The target is a thymidylate kinase sequence from Pseudomonadota: MDIDSAAEEYHKKNISEAIIEPSPNGNGWHVLFHKTDGDMVTLTDHGGHEKLYHTLDHATEVLQSAGIKTIRVEEHF

The starting binder is a nanobody: QVQLVESGGGLVQAGDSLRVSCAGSGFSIESSIMGWFRQAPGKEREFVASITTVGRTYYADSVRGRFTISRDNAESMMYLQMNSLKPEDTAVYYCAAKLPTLRNGVIIYRTAYWGQGTQVTVSS

Here is the predicted structure of the unmutated complex.
Amino acid sequence: MDIDSAAEEYHKKNISEAIIEPSPNGNGWHVLFHKTDGDMVTLTDHGGHEKLYHTLDHATEVLQSAGIKTIRVEEHF
Amino acid sequence: QVQLVESGGGLVQAGDSLRVSCAGSGFSIESSIMGWFRQAPGKEREFVASITTVGRTYYADSVRGRFTISRDNAESMMYLQMNSLKPEDTAVYYCAAKLPTLRNGVIIYRTAYWGQGTQVTVSS
């Protein structure tokens, strides 16, 4: 799901929150969207490729600039 | 009052399996990042495994493929299944939780709570 689609779904209350967590592959941050039906979807570019961010601040700014206000940051211990 | 109580430790032999449990009360395990740590005599406490609020799991390299973290949100329980145990796994195992805190409009997980520990001893 790209950022424009995610912002629309969030406004429609079909996404309850955005979750920023470390990428499973080790380098960078990725974003998940928690849908109100219980499913999770990953933030992608328009071509469907997963977006990775080098910093937490950049990922947060992208979400906030899109009007997504319910943001949580989950790190492993 | 937040409480974490470990159980299920004991003395086992190398190659055995053991399951340790963590009972959580006074908070939501479902809304928390949960983890297991261990501390052997004379060593610093080290990370073993964690599970995020969305069910993503992480493992230390020394236990990957042998240990499995899981939780039961309905029973407020977290588990660590330990297979193919080695003497090097001998330690006190601690349950840990990071609870959500709102900071600058973002929910973060900074404050950790710890259980008392349960002893696991693996003899050769």

Residues are numbered sequentially along each chain, not by an antibody scheme. The site centres on the target strand from Ile71 to Glu75 and the tail that follows it, His76 and Phe77. Glu21 and His34 lie on other strands nearby.

In the starting design, which is the first lead, the binder's CDR3 runs along that strand from Val106 to Tyr109. The binder's Ile33, Phe37, Phe47, Ala96 and Lys98 surround the target's Phe77. From CDR2, Thr53 hydrogen-bonds to the target's Glu74, and Arg56 forms a salt bridge with its Glu21. All structures and outcomes here are computed, and none has been measured.

## Candidate 1: I33V

What does I33V, in the binder's CDR1, do to the design? It comes out behind in the prediction. Ile33 rests against the target's Glu74 and Phe77, but with valine the binder cannot be placed reliably. Valine is one carbon shorter, so it may leave the aromatic ring less well covered.

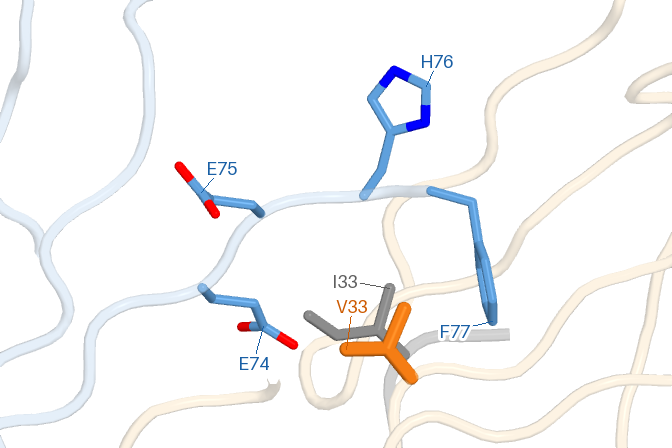
I33V near the target's Glu74 and Phe77, with the old side chain gray, the new one orange and target residues blue. The close-ups each come from a single predicted structure, whose polar contacts are dashed; the text follows the consensus of the predictions, so the two can differ.

## Candidate 2: Y109R

How does Y109R, in CDR3, compare with the current lead? It is expected to be a far weaker binder. Tyr109 hydrogen-bonds to the target's Arg72 and lies against Val73 and Glu74. The arginine version has no dependable binding arrangement, plausibly because it trades a ring for a flexible positive side chain beside Arg72.

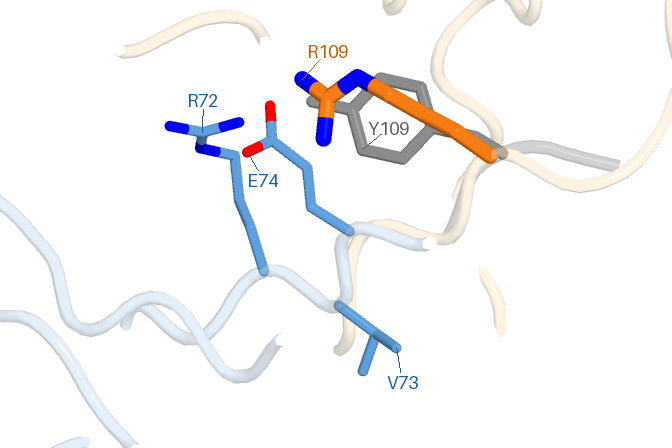
Y109R with the target's Arg72, Val73 and Glu74.

## Candidate 3: T52Y

What follows from T52Y in CDR2? The prediction is essentially level, and the current lead stays. Thr52 only grazes the target's Glu74, whereas tyrosine leans on it and hydrogen-bonds to the Glu75 backbone. The binder's Lys98 also gains a hydrogen bond to the target's His76 backbone. However, the binder's Phe47 loses Phe77 and its Tyr58 loses His76, so gains and losses appear to cancel.

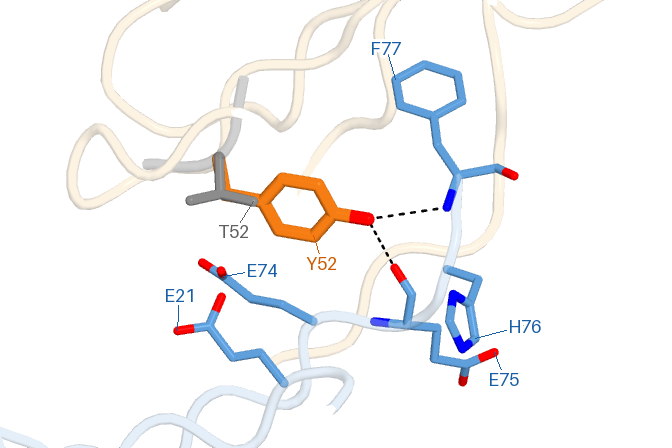
T52Y with the target's Glu74, Glu75, His76 and Phe77.

## Candidate 4: K98W

Where does K98W, near the start of CDR3, leave the design? It falls behind in the prediction. Lys98 lies against the target's Phe77, using the nonpolar stretch that precedes its charged tip. With tryptophan the modelled complex is uncertain, and the broad, rigid ring may not fit where a slender chain does.

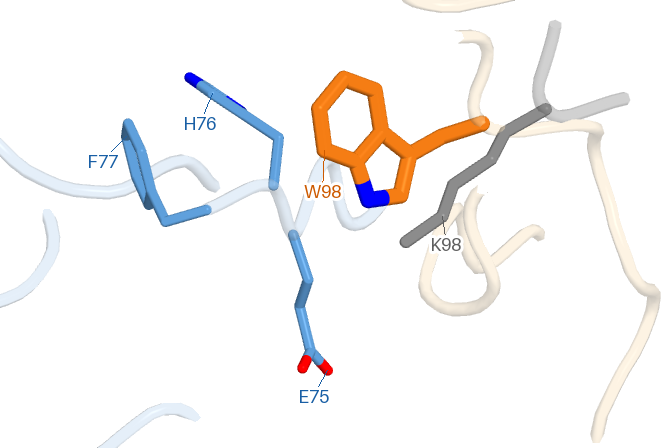
K98W with the target's Glu75, His76 and Phe77.

## Candidate 5: I107W

What is the effect of I107W in CDR3? Weaker binding is expected. Both isoleucine and tryptophan touch the target's Arg72 and make backbone hydrogen bonds with Ile71 and Val73, like paired strands in a sheet. The contacts do not explain the drop, though the extra bulk evidently adds no new partner.

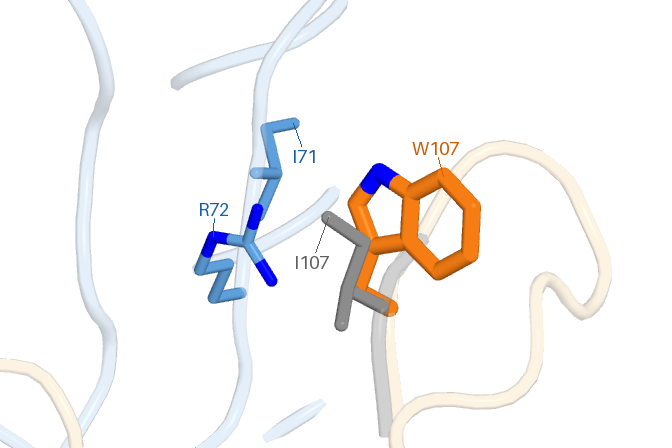
I107W with the target's Ile71 and Arg72.

## Candidate 6: G35S

How does the design fare with G35S, at the end of CDR1? The prediction puts it behind the current lead. Gly35 sits at the very edge of contact with the target's Phe77, and serine leaves the binder's position unresolved. Glycine has no side chain, so it may be providing room that even a small polar group disturbs.

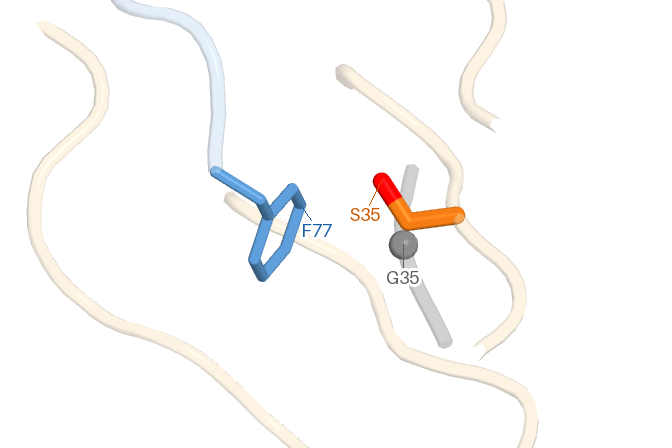
G35S with the target's Phe77.

## Candidate 7: Y109H

What does Y109H do in CDR3? It comes out ahead in the prediction and becomes the current lead. Histidine keeps tyrosine's hydrogen bond to the target's Arg72 and its contact with Glu74. It now rests against Arg72 instead of Val73, and its backbone hydrogen-bonds with Val73 and Glu75.

Elsewhere, the binder's Val54 reaches the target's His34, and Lys98 hydrogen-bonds to the backbone of Glu75 and His76. The smaller polar ring probably lets CDR3 settle closer and extend the strand pairing.

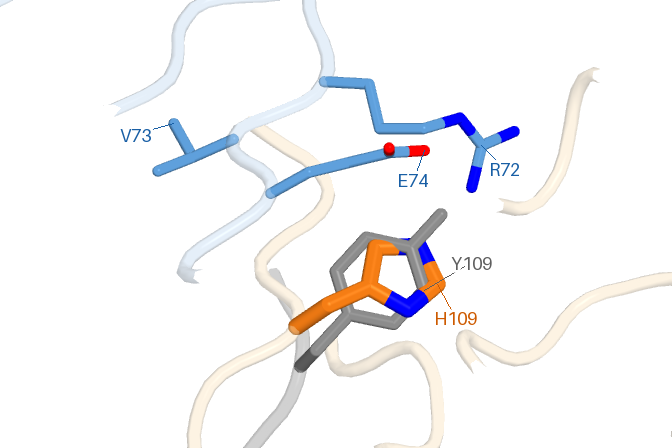
Y109H with the target's Arg72, Val73 and Glu74.

## Candidate 8: T52N

With His109 in place, what does T52N in CDR2 bring? It is expected to be a weaker binder. Thr52 brushes the target's Glu74 and His76, while asparagine brushes Glu21 and Glu74. The clearer change is at the target's Glu75, which loses its hydrogen bonds with the binder's Lys98 and His109 and its close contact with Arg110. This CDR2 edit seems to act indirectly, by loosening CDR3.

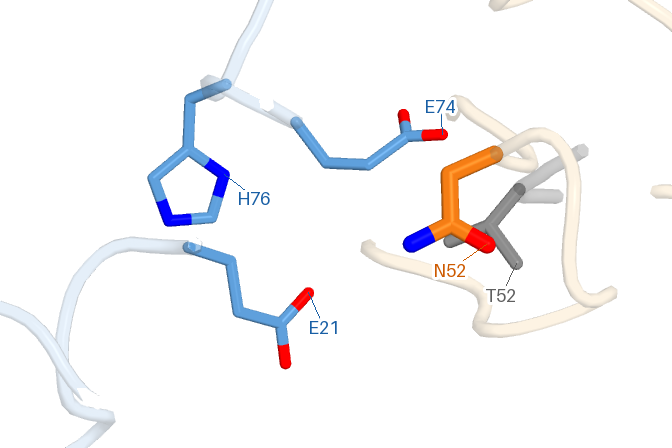
T52N with the target's Glu21, Glu74 and His76.

## Candidate 9: I107T

How does I107T, in CDR3, compare? The prediction places it ahead, so the current lead now carries Y109H and I107T. Threonine keeps the backbone hydrogen bonds with the target's Ile71 and Val73 and the contact with Arg72, so contacts alone do not explain the gain. Like isoleucine, threonine is beta-branched and suits a strand. Being smaller and more polar, it may be a better neighbour for Arg72, which also fits the tryptophan result.

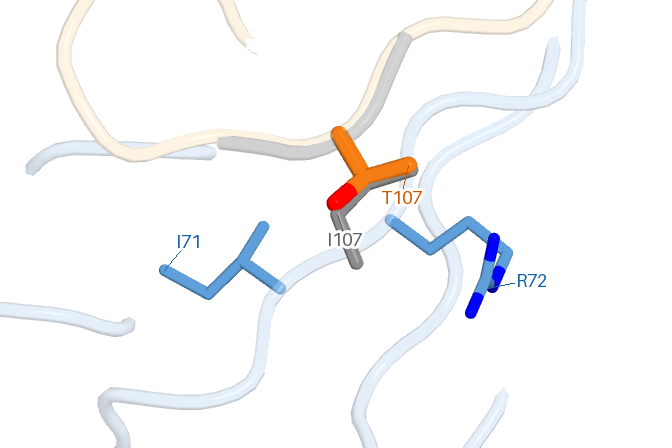
I107T with the target's Ile71 and Arg72.

## Candidate 10: I108L

What happens with I108L, in the same stretch of CDR3? It comes out far behind in the prediction. Either side chain sits against the target's Val73, so the contacts offer no explanation. Leucine has the same atoms as isoleucine but branches farther from the backbone, which may suit the strand or the local fit less well.

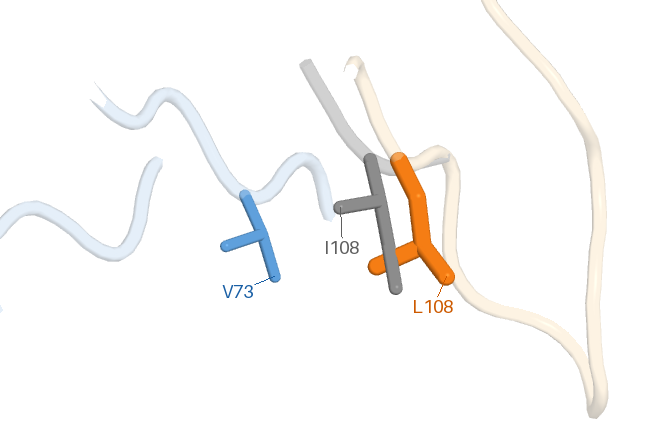
I108L with the target's Val73.

## Candidate 11: H109R

What does H109R in CDR3 do to the current lead? Much weaker binding is expected. His109 engages the target from Arg72 to Glu75 through its ring and backbone, while arginine again yields no trustworthy complex. Repulsion from the target's Arg72 is a plausible cause in both arginine candidates, even with the acidic Glu74 nearby.

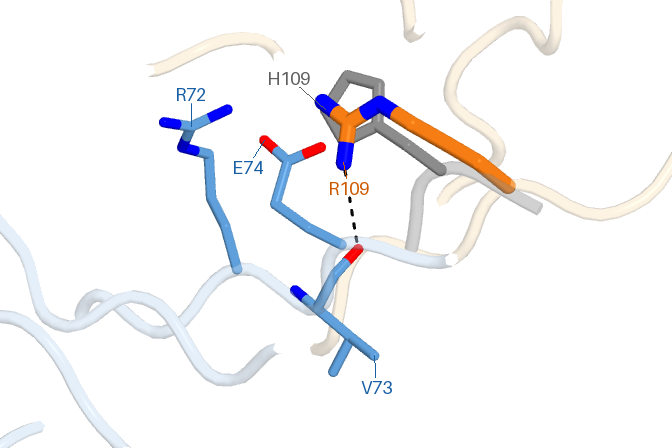
H109R with the target's Arg72, Val73 and Glu74.

## Candidate 12: K98Y

How does K98Y in CDR3 turn out? The prediction has it far behind. In the current lead, Lys98 both lines the target's Phe77 and hydrogen-bonds to the backbone of Glu75 and His76. With tyrosine, the binder finds no clear position. As with tryptophan, a stiff ring probably cannot copy lysine's flexible reach and charged tip.

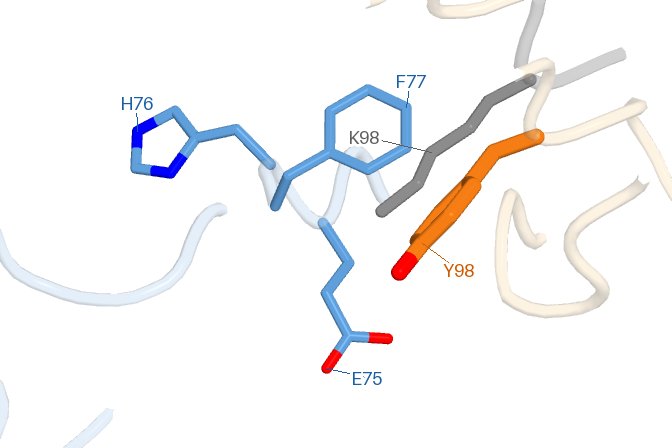
K98Y with the target's Glu75, His76 and Phe77.

## Candidate 13: A97V

What comes of A97V at the base of CDR3? This candidate is expected to be a weaker binder. Alanine and valine both make only marginal contact with the target's Phe77, leaving the result unexplained at the interface. The added bulk may disturb the nanobody's own structure between Ala96 and Lys98.

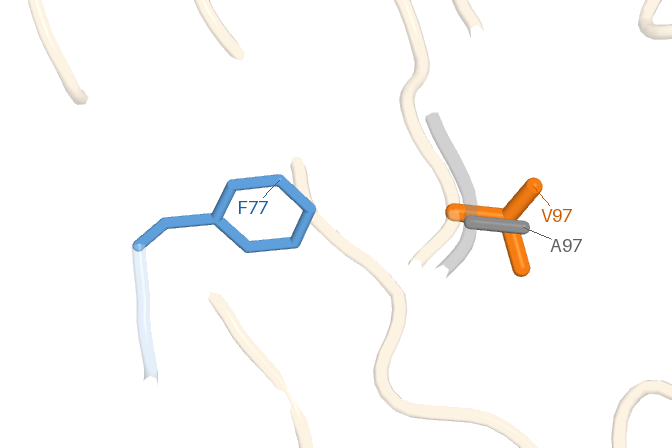
A97V with the target's Phe77.

## Candidate 14: G35H

Where does G35H in CDR1 place the design? It lands far behind in the prediction. Histidine makes the firm contact with the target's Phe77 that glycine lacks, and the binder's Arg56 gains contact with the target's Met40. However, the binder's Ile33 loses Phe77. Together with the serine result, this suggests that a side chain at position 35 upsets the pocket around that ring.

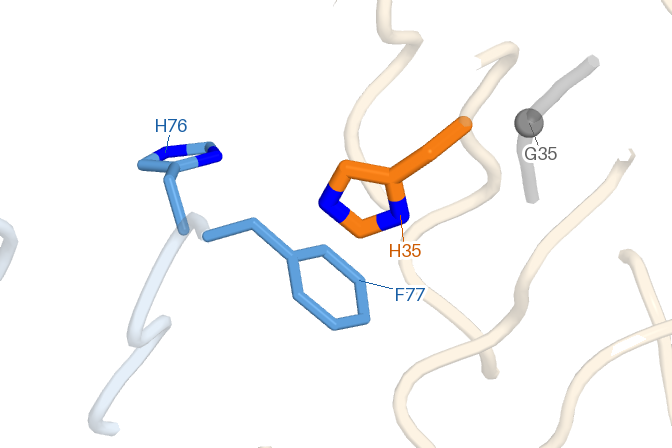
G35H with the target's His76 and Phe77.

## Candidate 15: K98G

What is the result of K98G in CDR3? It is expected to bind far more weakly. Glycine has no side chain to replace lysine's contacts along the target's Glu75, His76 and Phe77, and the modelled arrangement becomes unreliable. Both rings and glycine fall short here, so the position seems to need lysine's particular length and charge, and avoiding bulk is not enough.

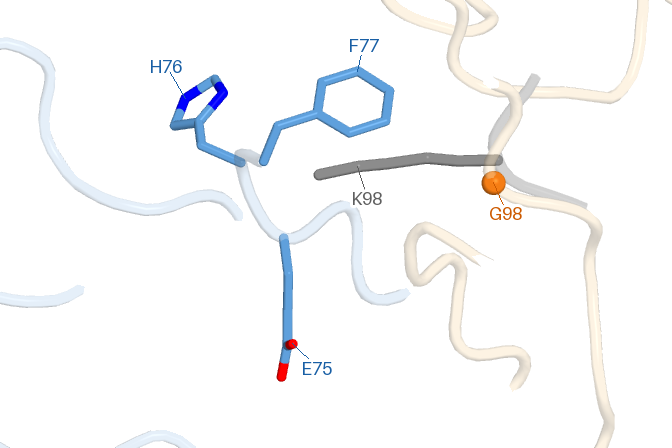
K98G with the target's Glu75, His76 and Phe77.

## Candidate 16: R56G

How does R56G, in CDR2, affect the design? It drops far behind in the prediction. Arg56 forms a salt bridge with the target's Glu21, whereas glycine keeps no lasting contact. Losing this anchor outside the main strand is the likely cause, although glycine may also make the loop more flexible.

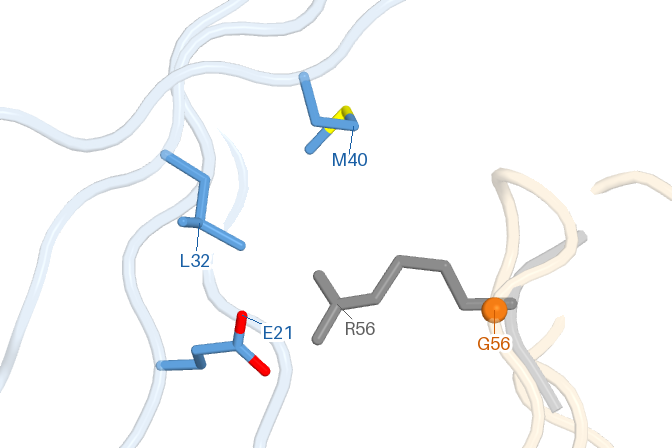
R56G with the target's Glu21, Leu32 and Met40.

## Candidate 17: M34I

What does M34I in CDR1 change? The design is expected to be a weaker binder. Methionine and isoleucine each only skim the target's Phe77, so the contacts give no reason. This position usually faces a nanobody's core, where a branched side chain could shift neighbours such as Ile33.

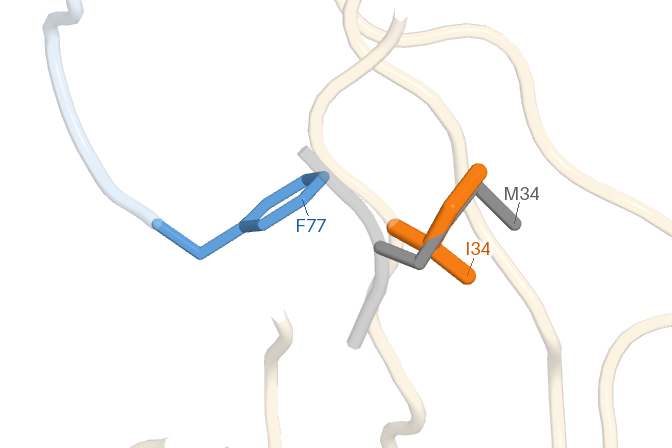
M34I with the target's Phe77.

## Candidate 18: R110L

How does R110L, in CDR3, compare with the current lead? It comes out far behind in the prediction. Arg110 lies along the target's Glu75 and forms a salt bridge with it, while leucine hardly reaches it. The binder's Lys98 and His109 also lose their hydrogen bonds to Glu75, and Phe47 loses the target's Phe77, although Tyr58 regains His76. The charge pair probably steadies this whole end of the interface.

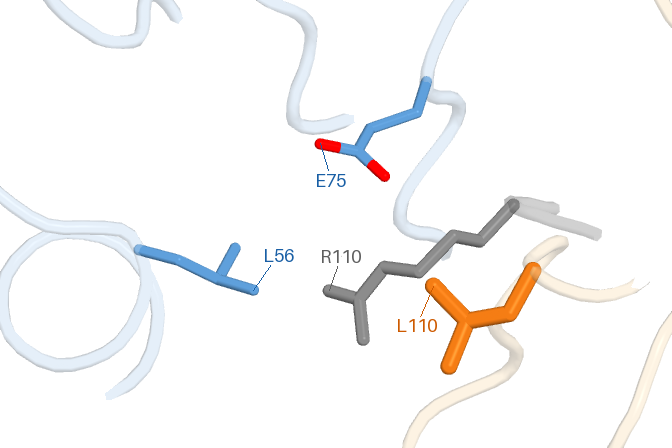
R110L with the target's Leu56 and Glu75.

## The resulting design

The best design overall is candidate 9, which carries Y109H and I107T: QVQLVESGGGLVQAGDSLRVSCAGSGFSIESSIMGWFRQAPGKEREFVASITTVGRTYYADSVRGRFTISRDNAESMMYLQMNSLKPEDTAVYYCAAKLPTLRNGVTIHRTAYWGQGTQVTVSS

It comes out far ahead of the starting design in the prediction, though its modelled interface is only moderately certain.

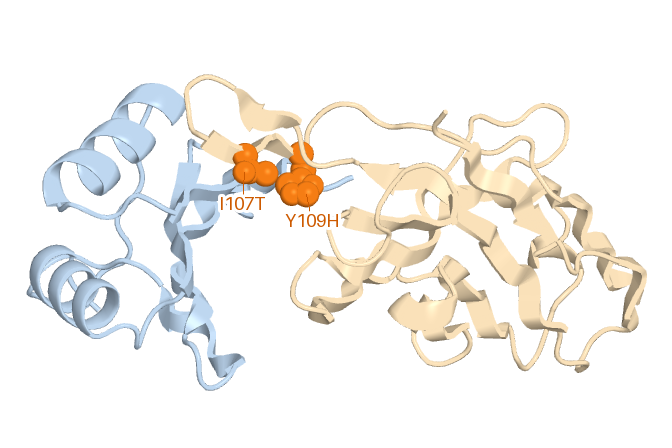
The whole final complex, with the target pale blue, the binder pale orange and the side chains changed by Y109H and I107T as orange spheres.

## What this target wants

The predictions favor a CDR3 that pairs backbone to backbone with the target's strand from Ile71 to Glu75. Along it, they prefer small, polar threonine at binder position 107, isoleucine at 108 against Val73, and histidine's compact polar ring at 109 beside Arg72. Tryptophan at 107, leucine at 108 and arginine at 109 are all disfavored.

They also favor long, positive side chains where these have a suitable partner. The binder's Arg56 meets the target's Glu21, Arg110 meets Glu75, and Lys98 reaches the backbone of Glu75 and His76. Every replacement tried at these positions is predicted to bind more weakly.

Around the target's Phe77, the predictions favor keeping the pocket formed by the binder's Ile33, Phe37, Phe47, Ala96 and Lys98, although Phe37, Phe47 and Ala96 are untested. That means not shortening Ile33, adding no side chain at Gly35, and retaining Met34 and Ala97 over the branched alternatives tried. Neither edit at position 52 improves on threonine, and the hydrogen bond from the binder's Thr53 to the target's Glu74 is retained but untested.